Designing a minibinder against the cyclase DnrD

The target is DnrD, the aklanonic acid methyl ester cyclase from Actinomycetes. The site consists mostly of loops around a helical patch of aromatic side chains, with arginines available for polar contacts.

Target sequence: MSTDNEIAVQRFYEALATGDTSLVDEALAPDWEAVPALRTGPGADGWKKSIEHLRGAFSGLTVTIADVVESGEMVAVRSVGRGIHVGELLGVEGTGREVEFRASDFHQVVDGRIVRTWHLEDYFGIATQIGLEFTRGA

Starting 65-residue binder: MLPMAQVYRLLMAMAPDFKEKSPEAYDEFKEYFNAIVYIPEISKKELFSIINELRKKYGLKELKN

Structure prediction before any mutation:
Amino acid sequence: MSTDNEIAVQRFYEALATGDTSLVDEALAPDWEAVPALRTGPGADGWKKSIEHLRGAFSGLTVTIADVVESGEMVAVRSVGRGIHVGELLGVEGTGREVEFRASDFHQVVDGRIVRTWHLEDYFGIATQIGLEFTRGA
Amino acid sequence: MLPMAQVYRLLMAMAPDFKEKSPEAYDEFKEYFNAIVYIPEISKKELFSIINELRKKYGLKELKN
Repeated sequence: MSTDNEIAVQRFYEALATGDTSLVDEALAPDWEAVPALRTGPGADGWKKSIEHLRGAFSGLTVTIADVVESGEMVAVRSVGRGIHVGELLGVEGTGREVEFRASDFHQVVDGRIVRTWHLEDYFGIATQIGLEFTRGA
Repeated sequence: MLPMAQVYRLLMAMAPDFKEKSPEAYDEFKEYFNAIVYIPEISKKELFSIINELRKKYGLKELKN
């Protein structure tokens, strides 16, 4: 991975891991696009709001870059977050359960800045771990 | 429009049917779950329409609203 691409990608995840959202402004291009669009709104502000929400939802949050593959402008990342569910997540107040959440990102990096991120999160896995279930009968 | 907490709960209630059907059906249901949760304002009718396509594919009875 090129040094500029590596730095931008590391800053993206470091912002979540540490809460230093000024790193978002260093990692993302001004016109950065999340695909699909973030519920917290567009651009860097949207990602910062998502970080604040996730960090409020978890105590002892860690974020690990598990795998990285680079080809041209594209950097694929498999990441793993871990924490204790202590705040609102998926409409559920903190359960005290340990949660491991897994994500895959394809980042398009141009001139050392991420311009687009295709994000897939294992929300089903999260829902299972926090006990979001319905009994189908008595 | 459904509150997102209710969307998650409805989808989780559907998971056992796919898990019991086959590993392939369960894996595809997980993909649908993870895609549906990005839809910003989904009605129960829309949710059931999407899931019923998958249920039909695996020979499961359609859900009624």

At the start, binder helix 1 reaches target Arg39, Leu90, Gly91 and the stretch from Phe124 to Arg136, while helix 2 lies mainly against target Tyr123 and Phe124. All structures and binding outcomes here are computer predictions, not measurements. Each variant is made from, and compared with, the best design so far, called the working design.

1. The Y38N variant shows poorer predicted binding. Binder Tyr38, on helix 2, rests against target Pro36 and Tyr123. A small polar amide may suit those rings less well, but the variant cannot be placed reliably on the target, so that is only an inference. The starting design stays.

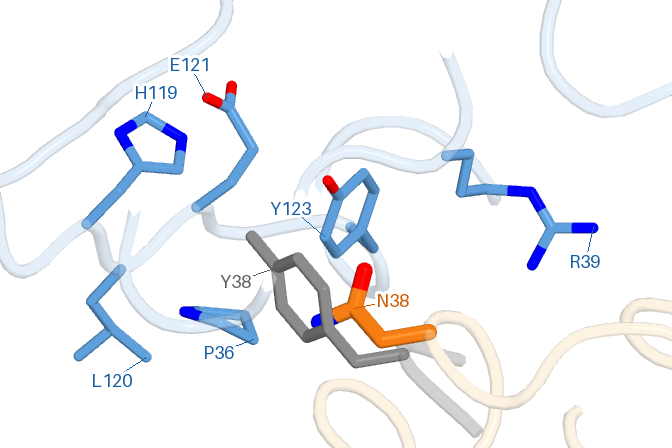
Y38N near target Pro36 and Tyr123, with the old side chain gray, the new one orange and target residues blue. In every panel, a dashed line is a polar contact in that particular model; the text follows the consensus of the predictions, so the two can differ.

2. If M4E is made, the binder is predicted to bind far better. On helix 1, Met4 only leans on target Arg39, whereas glutamate forms a salt bridge with it and touches target Leu90 and Gly91. Binder Tyr8 also gains a hydrogen bond to that arginine. These gains plausibly outweigh the nearby negative charge of target Glu88, and this becomes the working design.

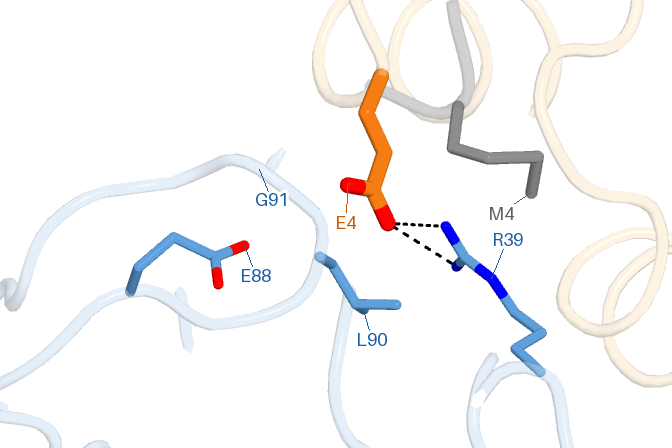
M4E beside target Arg39, Glu88, Leu90 and Gly91.

3. Once Y38T is introduced, modelled binding becomes tighter. Threonine keeps the contact with target Pro36 but gives up those the tyrosine now makes with His119 and Tyr123. Elsewhere, binder Met12 picks up target Leu132 and binder Tyr8 loses its new hydrogen bond. Threonine's methyl group may suit proline better than asparagine's amide does, though the contacts do not clearly explain its advantage over tyrosine. Y38T is kept.

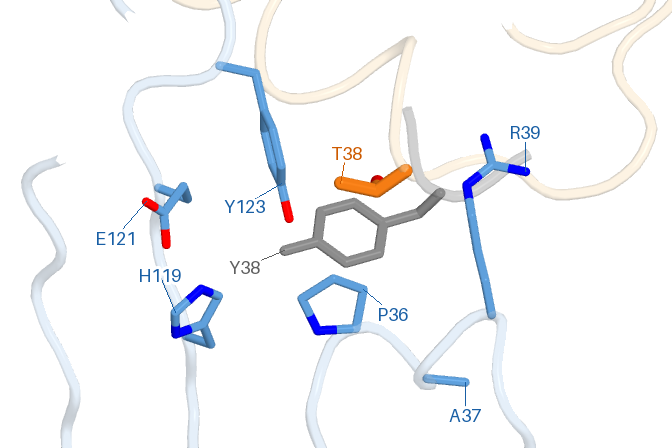
Y38T with target Pro36, His119 and Tyr123.

4. The A15G+P16Q variant shows poorer computed binding and is dropped. On helix 1, Ala15 touches target Phe134, and Pro16 touches both Phe134 and Arg136. Neither replacement holds a lasting contact. Lost packing or glycine's flexibility could be responsible, but the two mutations cannot be separated.

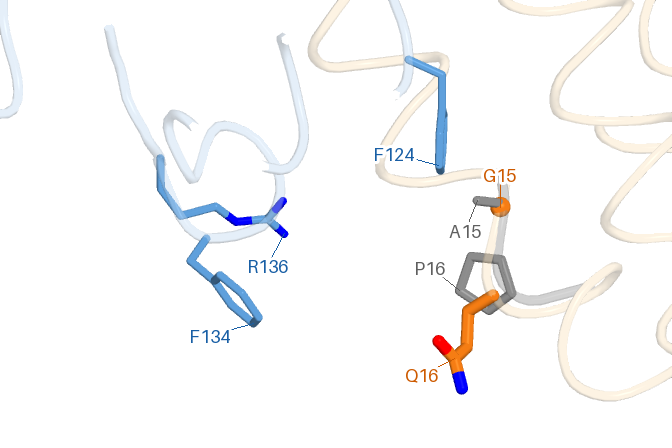
A15G+P16Q near target Phe124, Phe134 and Arg136.

5. If Y8L+M12Q is made, the binder is expected to bind better. Both helix 1 positions stay against target Leu132, while position 8 leaves target Leu90. Binder Gln12 gives up methionine's contact with target Phe124, keeps Phe134 and hydrogen bonds to the backbone of Glu133. An amide is a natural partner for exposed loop backbone, although this variant alone cannot assign the credit. Both mutations carry forward.

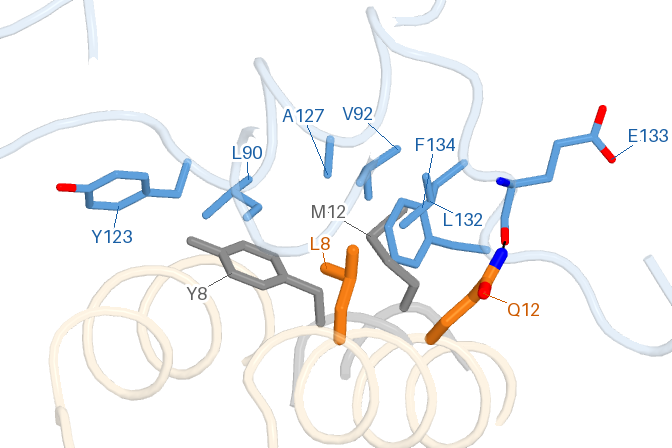
Y8L+M12Q with target Leu90, Leu132, Glu133 and Phe134.

6. Once K30S is introduced, predicted binding becomes far weaker. Lys30, on helix 2, lies against target Phe124, probably using the hydrocarbon part of its long side chain. Serine may be too short to do this, though there is no dependable model of its complex. Lysine stays.

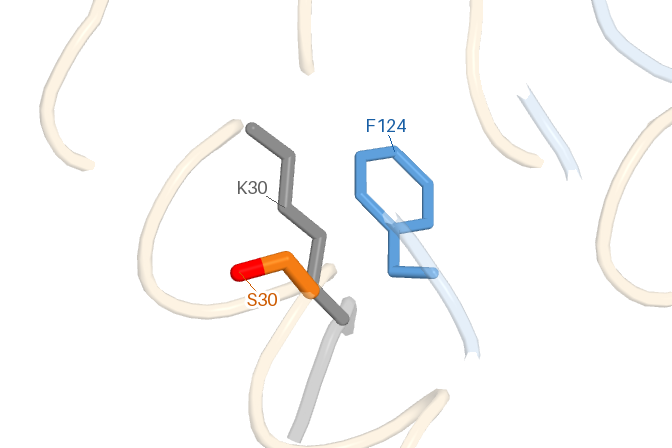
K30S beside target Phe124.

7. The E4Q variant shows essentially unchanged predicted binding. In the current working design, Glu4 touches target Leu90 and Gly91 and sits near Glu88, without the earlier salt bridge. Glutamine removes the like-charge pairing and rests on target Arg39 and Leu90. A negative charge therefore seems unnecessary here, but the working design keeps Glu4.

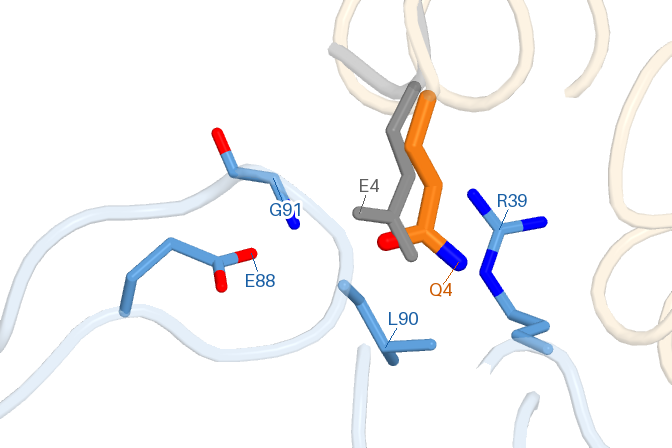
E4Q among target Arg39, Glu88, Leu90 and Gly91.

8. If P16A+P40E is made, the binder is predicted to bind far worse. Binder Pro16 contacts target Thr135 and Arg136, and Pro40, in the loop after helix 2, contacts target Arg39. The prolines may supply both packing and backbone shape. With two mutations and no trustworthy placement, neither can be singled out, and both prolines stay.

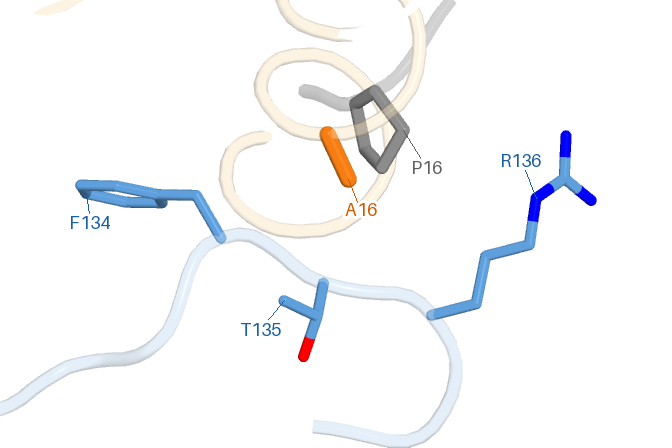
P16A near target Phe134, Thr135 and Arg136.

9. Once N34Q is introduced, computed binding becomes much weaker. Asn34, on helix 2, sits against target Asp122 and Tyr123 and hydrogen bonds to the backbone of Tyr123 and Phe124. Glutamine keeps all of this and adds a hydrogen bond to Asp122, so the contacts do not explain the loss. Its extra methylene might strain a close fit. Asparagine is retained.

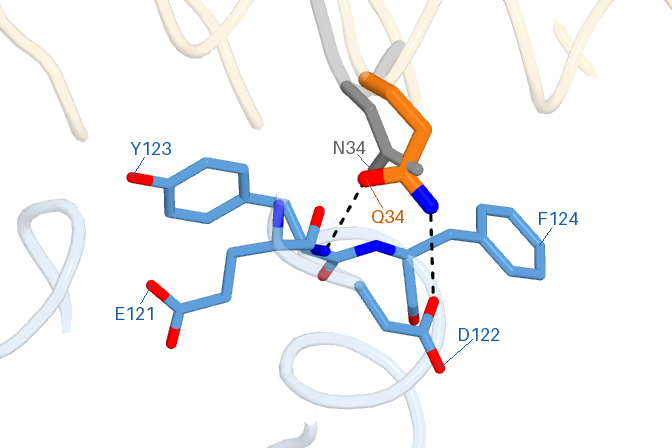
N34Q with target Asp122, Tyr123 and Phe124.

10. The F33M variant shows far poorer predicted binding and is set aside. Phe33, on helix 2, nestles among target Tyr123, Phe124, Ala127 and Phe134. Flexible methionine presumably cannot replace a broad, rigid ring in this aromatic cluster, although how the variant would sit is uncertain.

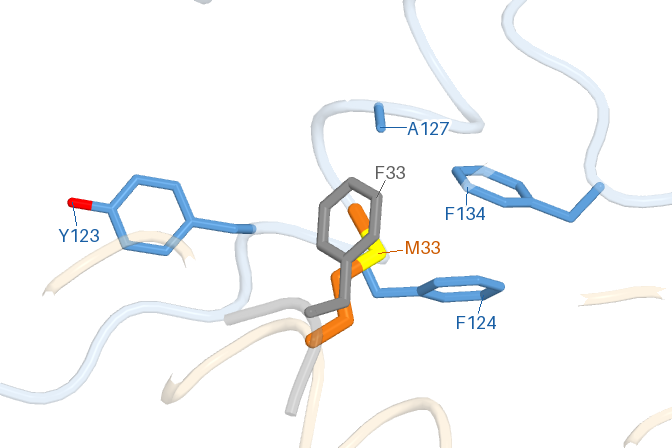
F33M among target Tyr123, Phe124, Ala127 and Phe134.

11. If E20Q is made, the binder is expected to bind far worse. Glu20, on helix 1, forms a salt bridge with target Arg136, while glutamine finds no consistent partner. The side chains are similar in size, which points to charge as the important feature. Glutamate stays.

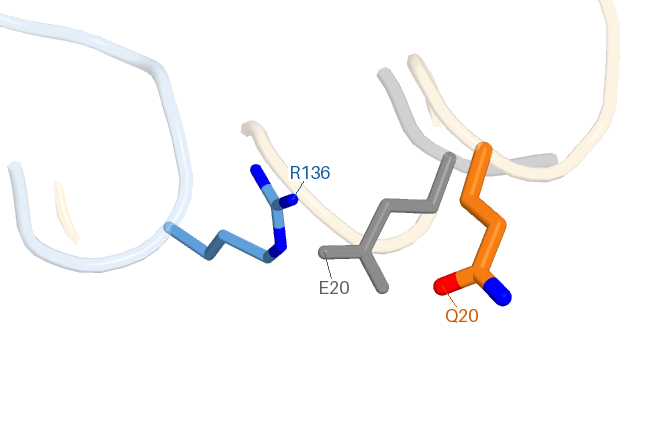
E20Q beside target Arg136.

12. Once L8V+E20K is introduced, modelled binding becomes weaker. Binder position 8 trades target Leu132 for Leu90, and position 20 loses its salt bridge to target Arg136, while binder Lys19 gains a contact with target Thr135. Either mutation could contribute, and it is unclear why the pair costs less than E20Q alone. Neither is kept.

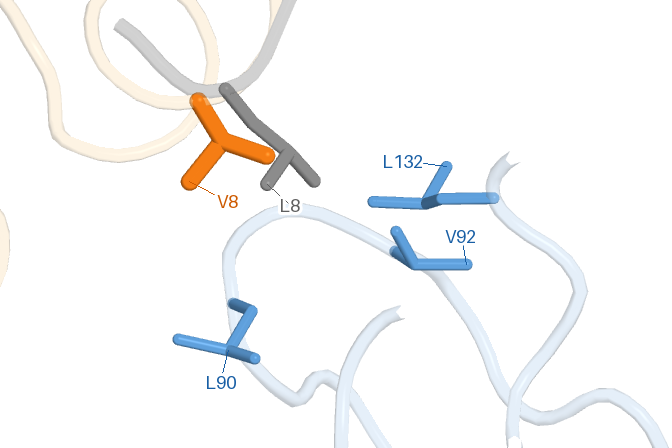
L8V near target Leu90, Val92 and Leu132.

13. The L8F variant shows much poorer computed binding and is discarded. Phenylalanine contacts target Leu90 instead of Leu132, and binder Glu4 loses touch with target Gly91. Both side chains are hydrophobic, so shape seems to matter at this position.

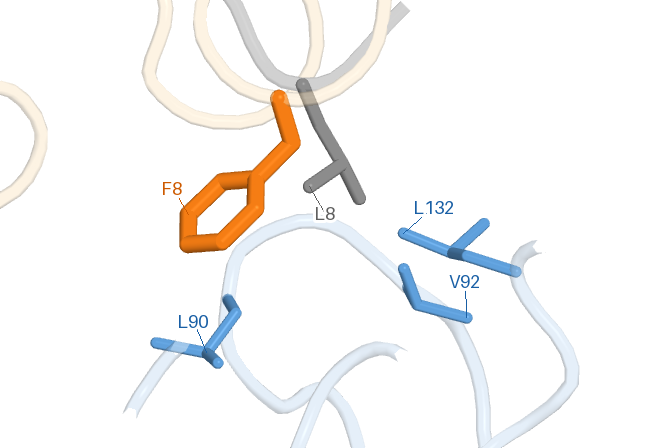
L8F with target Leu90, Val92 and Leu132.

14. If D17G is made, the binder is predicted to bind far worse. Glycine removes the salt bridge from Asp17, on helix 1, to target Arg136. Binder Glu20 loses its bridge too, and binder Pro16 leaves target Thr135. Aspartate may hold the arginine in place for both acids, or glycine may loosen the helix. The working design keeps Asp17.

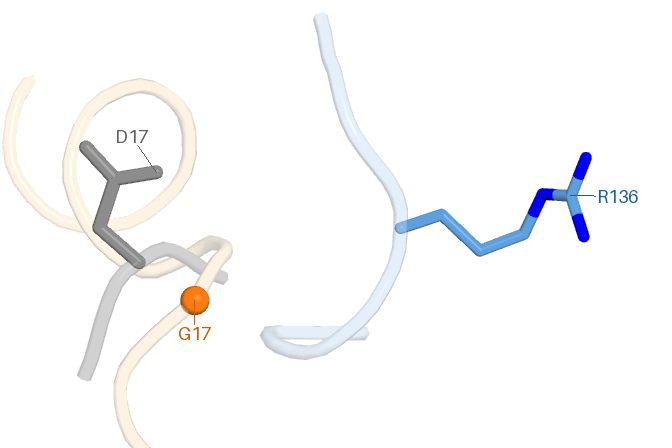
D17G beside target Arg136.

15. Once E4K+Q12F is introduced, predicted binding becomes far weaker, and the pair is rejected. Binder Glu4 had rested on target Leu90 and Gly91, and lysine there might repel target Arg39. Phenylalanine cannot supply the side-chain hydrogen bond that binder Gln12 makes to the backbone of target Glu133. No reliable complex emerges, so both explanations are tentative.

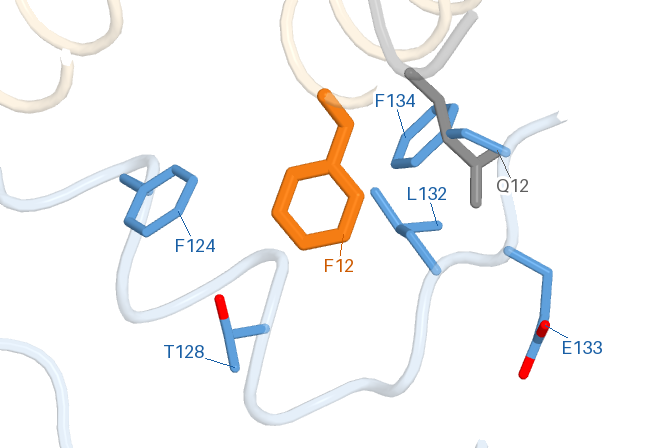
Q12F near target Leu132, Glu133 and Phe134.

16. The L8Y variant shows poorer predicted binding. Like valine and phenylalanine, tyrosine here contacts target Leu90 instead of Leu132. Binder Glu4 also loses target Gly91, and binder Phe33 loses target Ala127. This reversal isolates half of variant 5, showing that leucine is favored over the original tyrosine when binder Gln12 is present. Leucine stays.

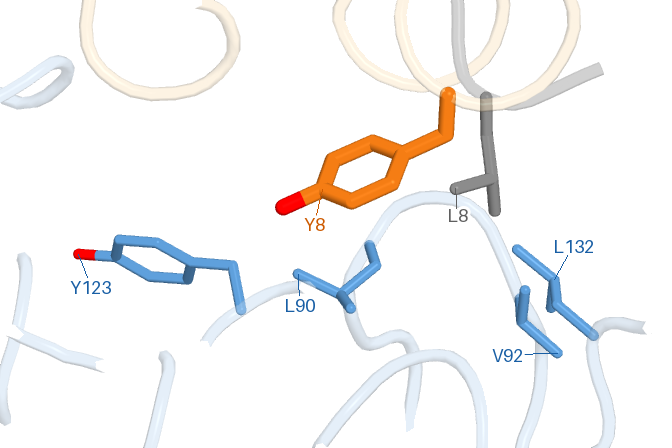
L8Y with target Leu90, Val92, Tyr123 and Leu132.

17. If A5R is made, the binder is expected to bind about equally well. Either residue at this helix 1 position touches target Gly91, and the longer arginine finds no new partner, while binder Glu4 loses its own contact with that glycine. The extra bulk seems tolerated without benefit, so alanine remains.

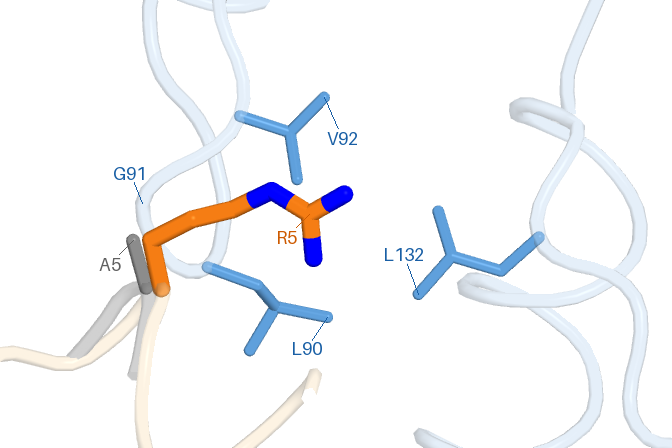
A5R near target Leu90, Gly91 and Val92.

The best design overall is M4E+Y8L+M12Q+Y38T, reached in variant 5. It has a confidently modelled interface and is predicted to bind far better than the start.

Final sequence: MLPEAQVLRLLQAMAPDFKEKSPEAYDEFKEYFNAIVTIPEISKKELFSIINELRKKYGLKELKN

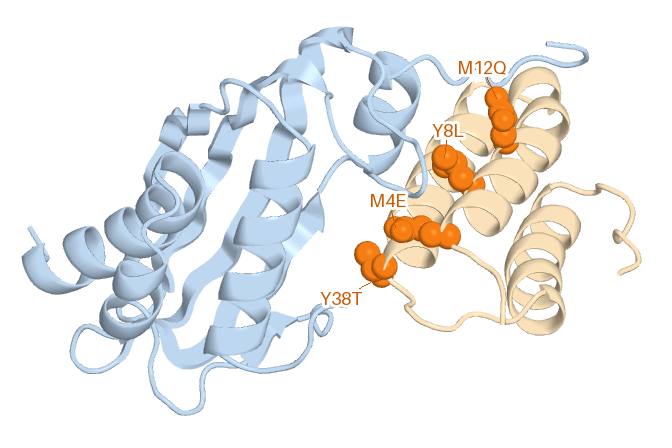
The whole final complex, with the target pale blue, the binder pale orange and the side chains of M4E+Y8L+M12Q+Y38T as orange spheres.

So what does DnrD want from a binder? On helix 2, the predictions favor Phe33 in the target's aromatic cluster, the long Lys30 against target Phe124, and the short amide of Asn34 against the target backbone. Methionine, serine and glutamine, respectively, are costly substitutes. At binder position 38, beside target Pro36, threonine is preferred to tyrosine, and asparagine is best avoided.

On helix 1, the predictions favor keeping both Asp17 and Glu20 as acidic partners for target Arg136. They also favor leucine at position 8 against target Leu132, ahead of either aromatic tried, alongside a glutamine at 12 that reaches the target backbone. Binder position 4 accepts glutamate or glutamine, and position 5 alanine or arginine. The case for binder Ala15, Pro16 and Pro40 comes only from paired mutations, but it favors leaving them in place.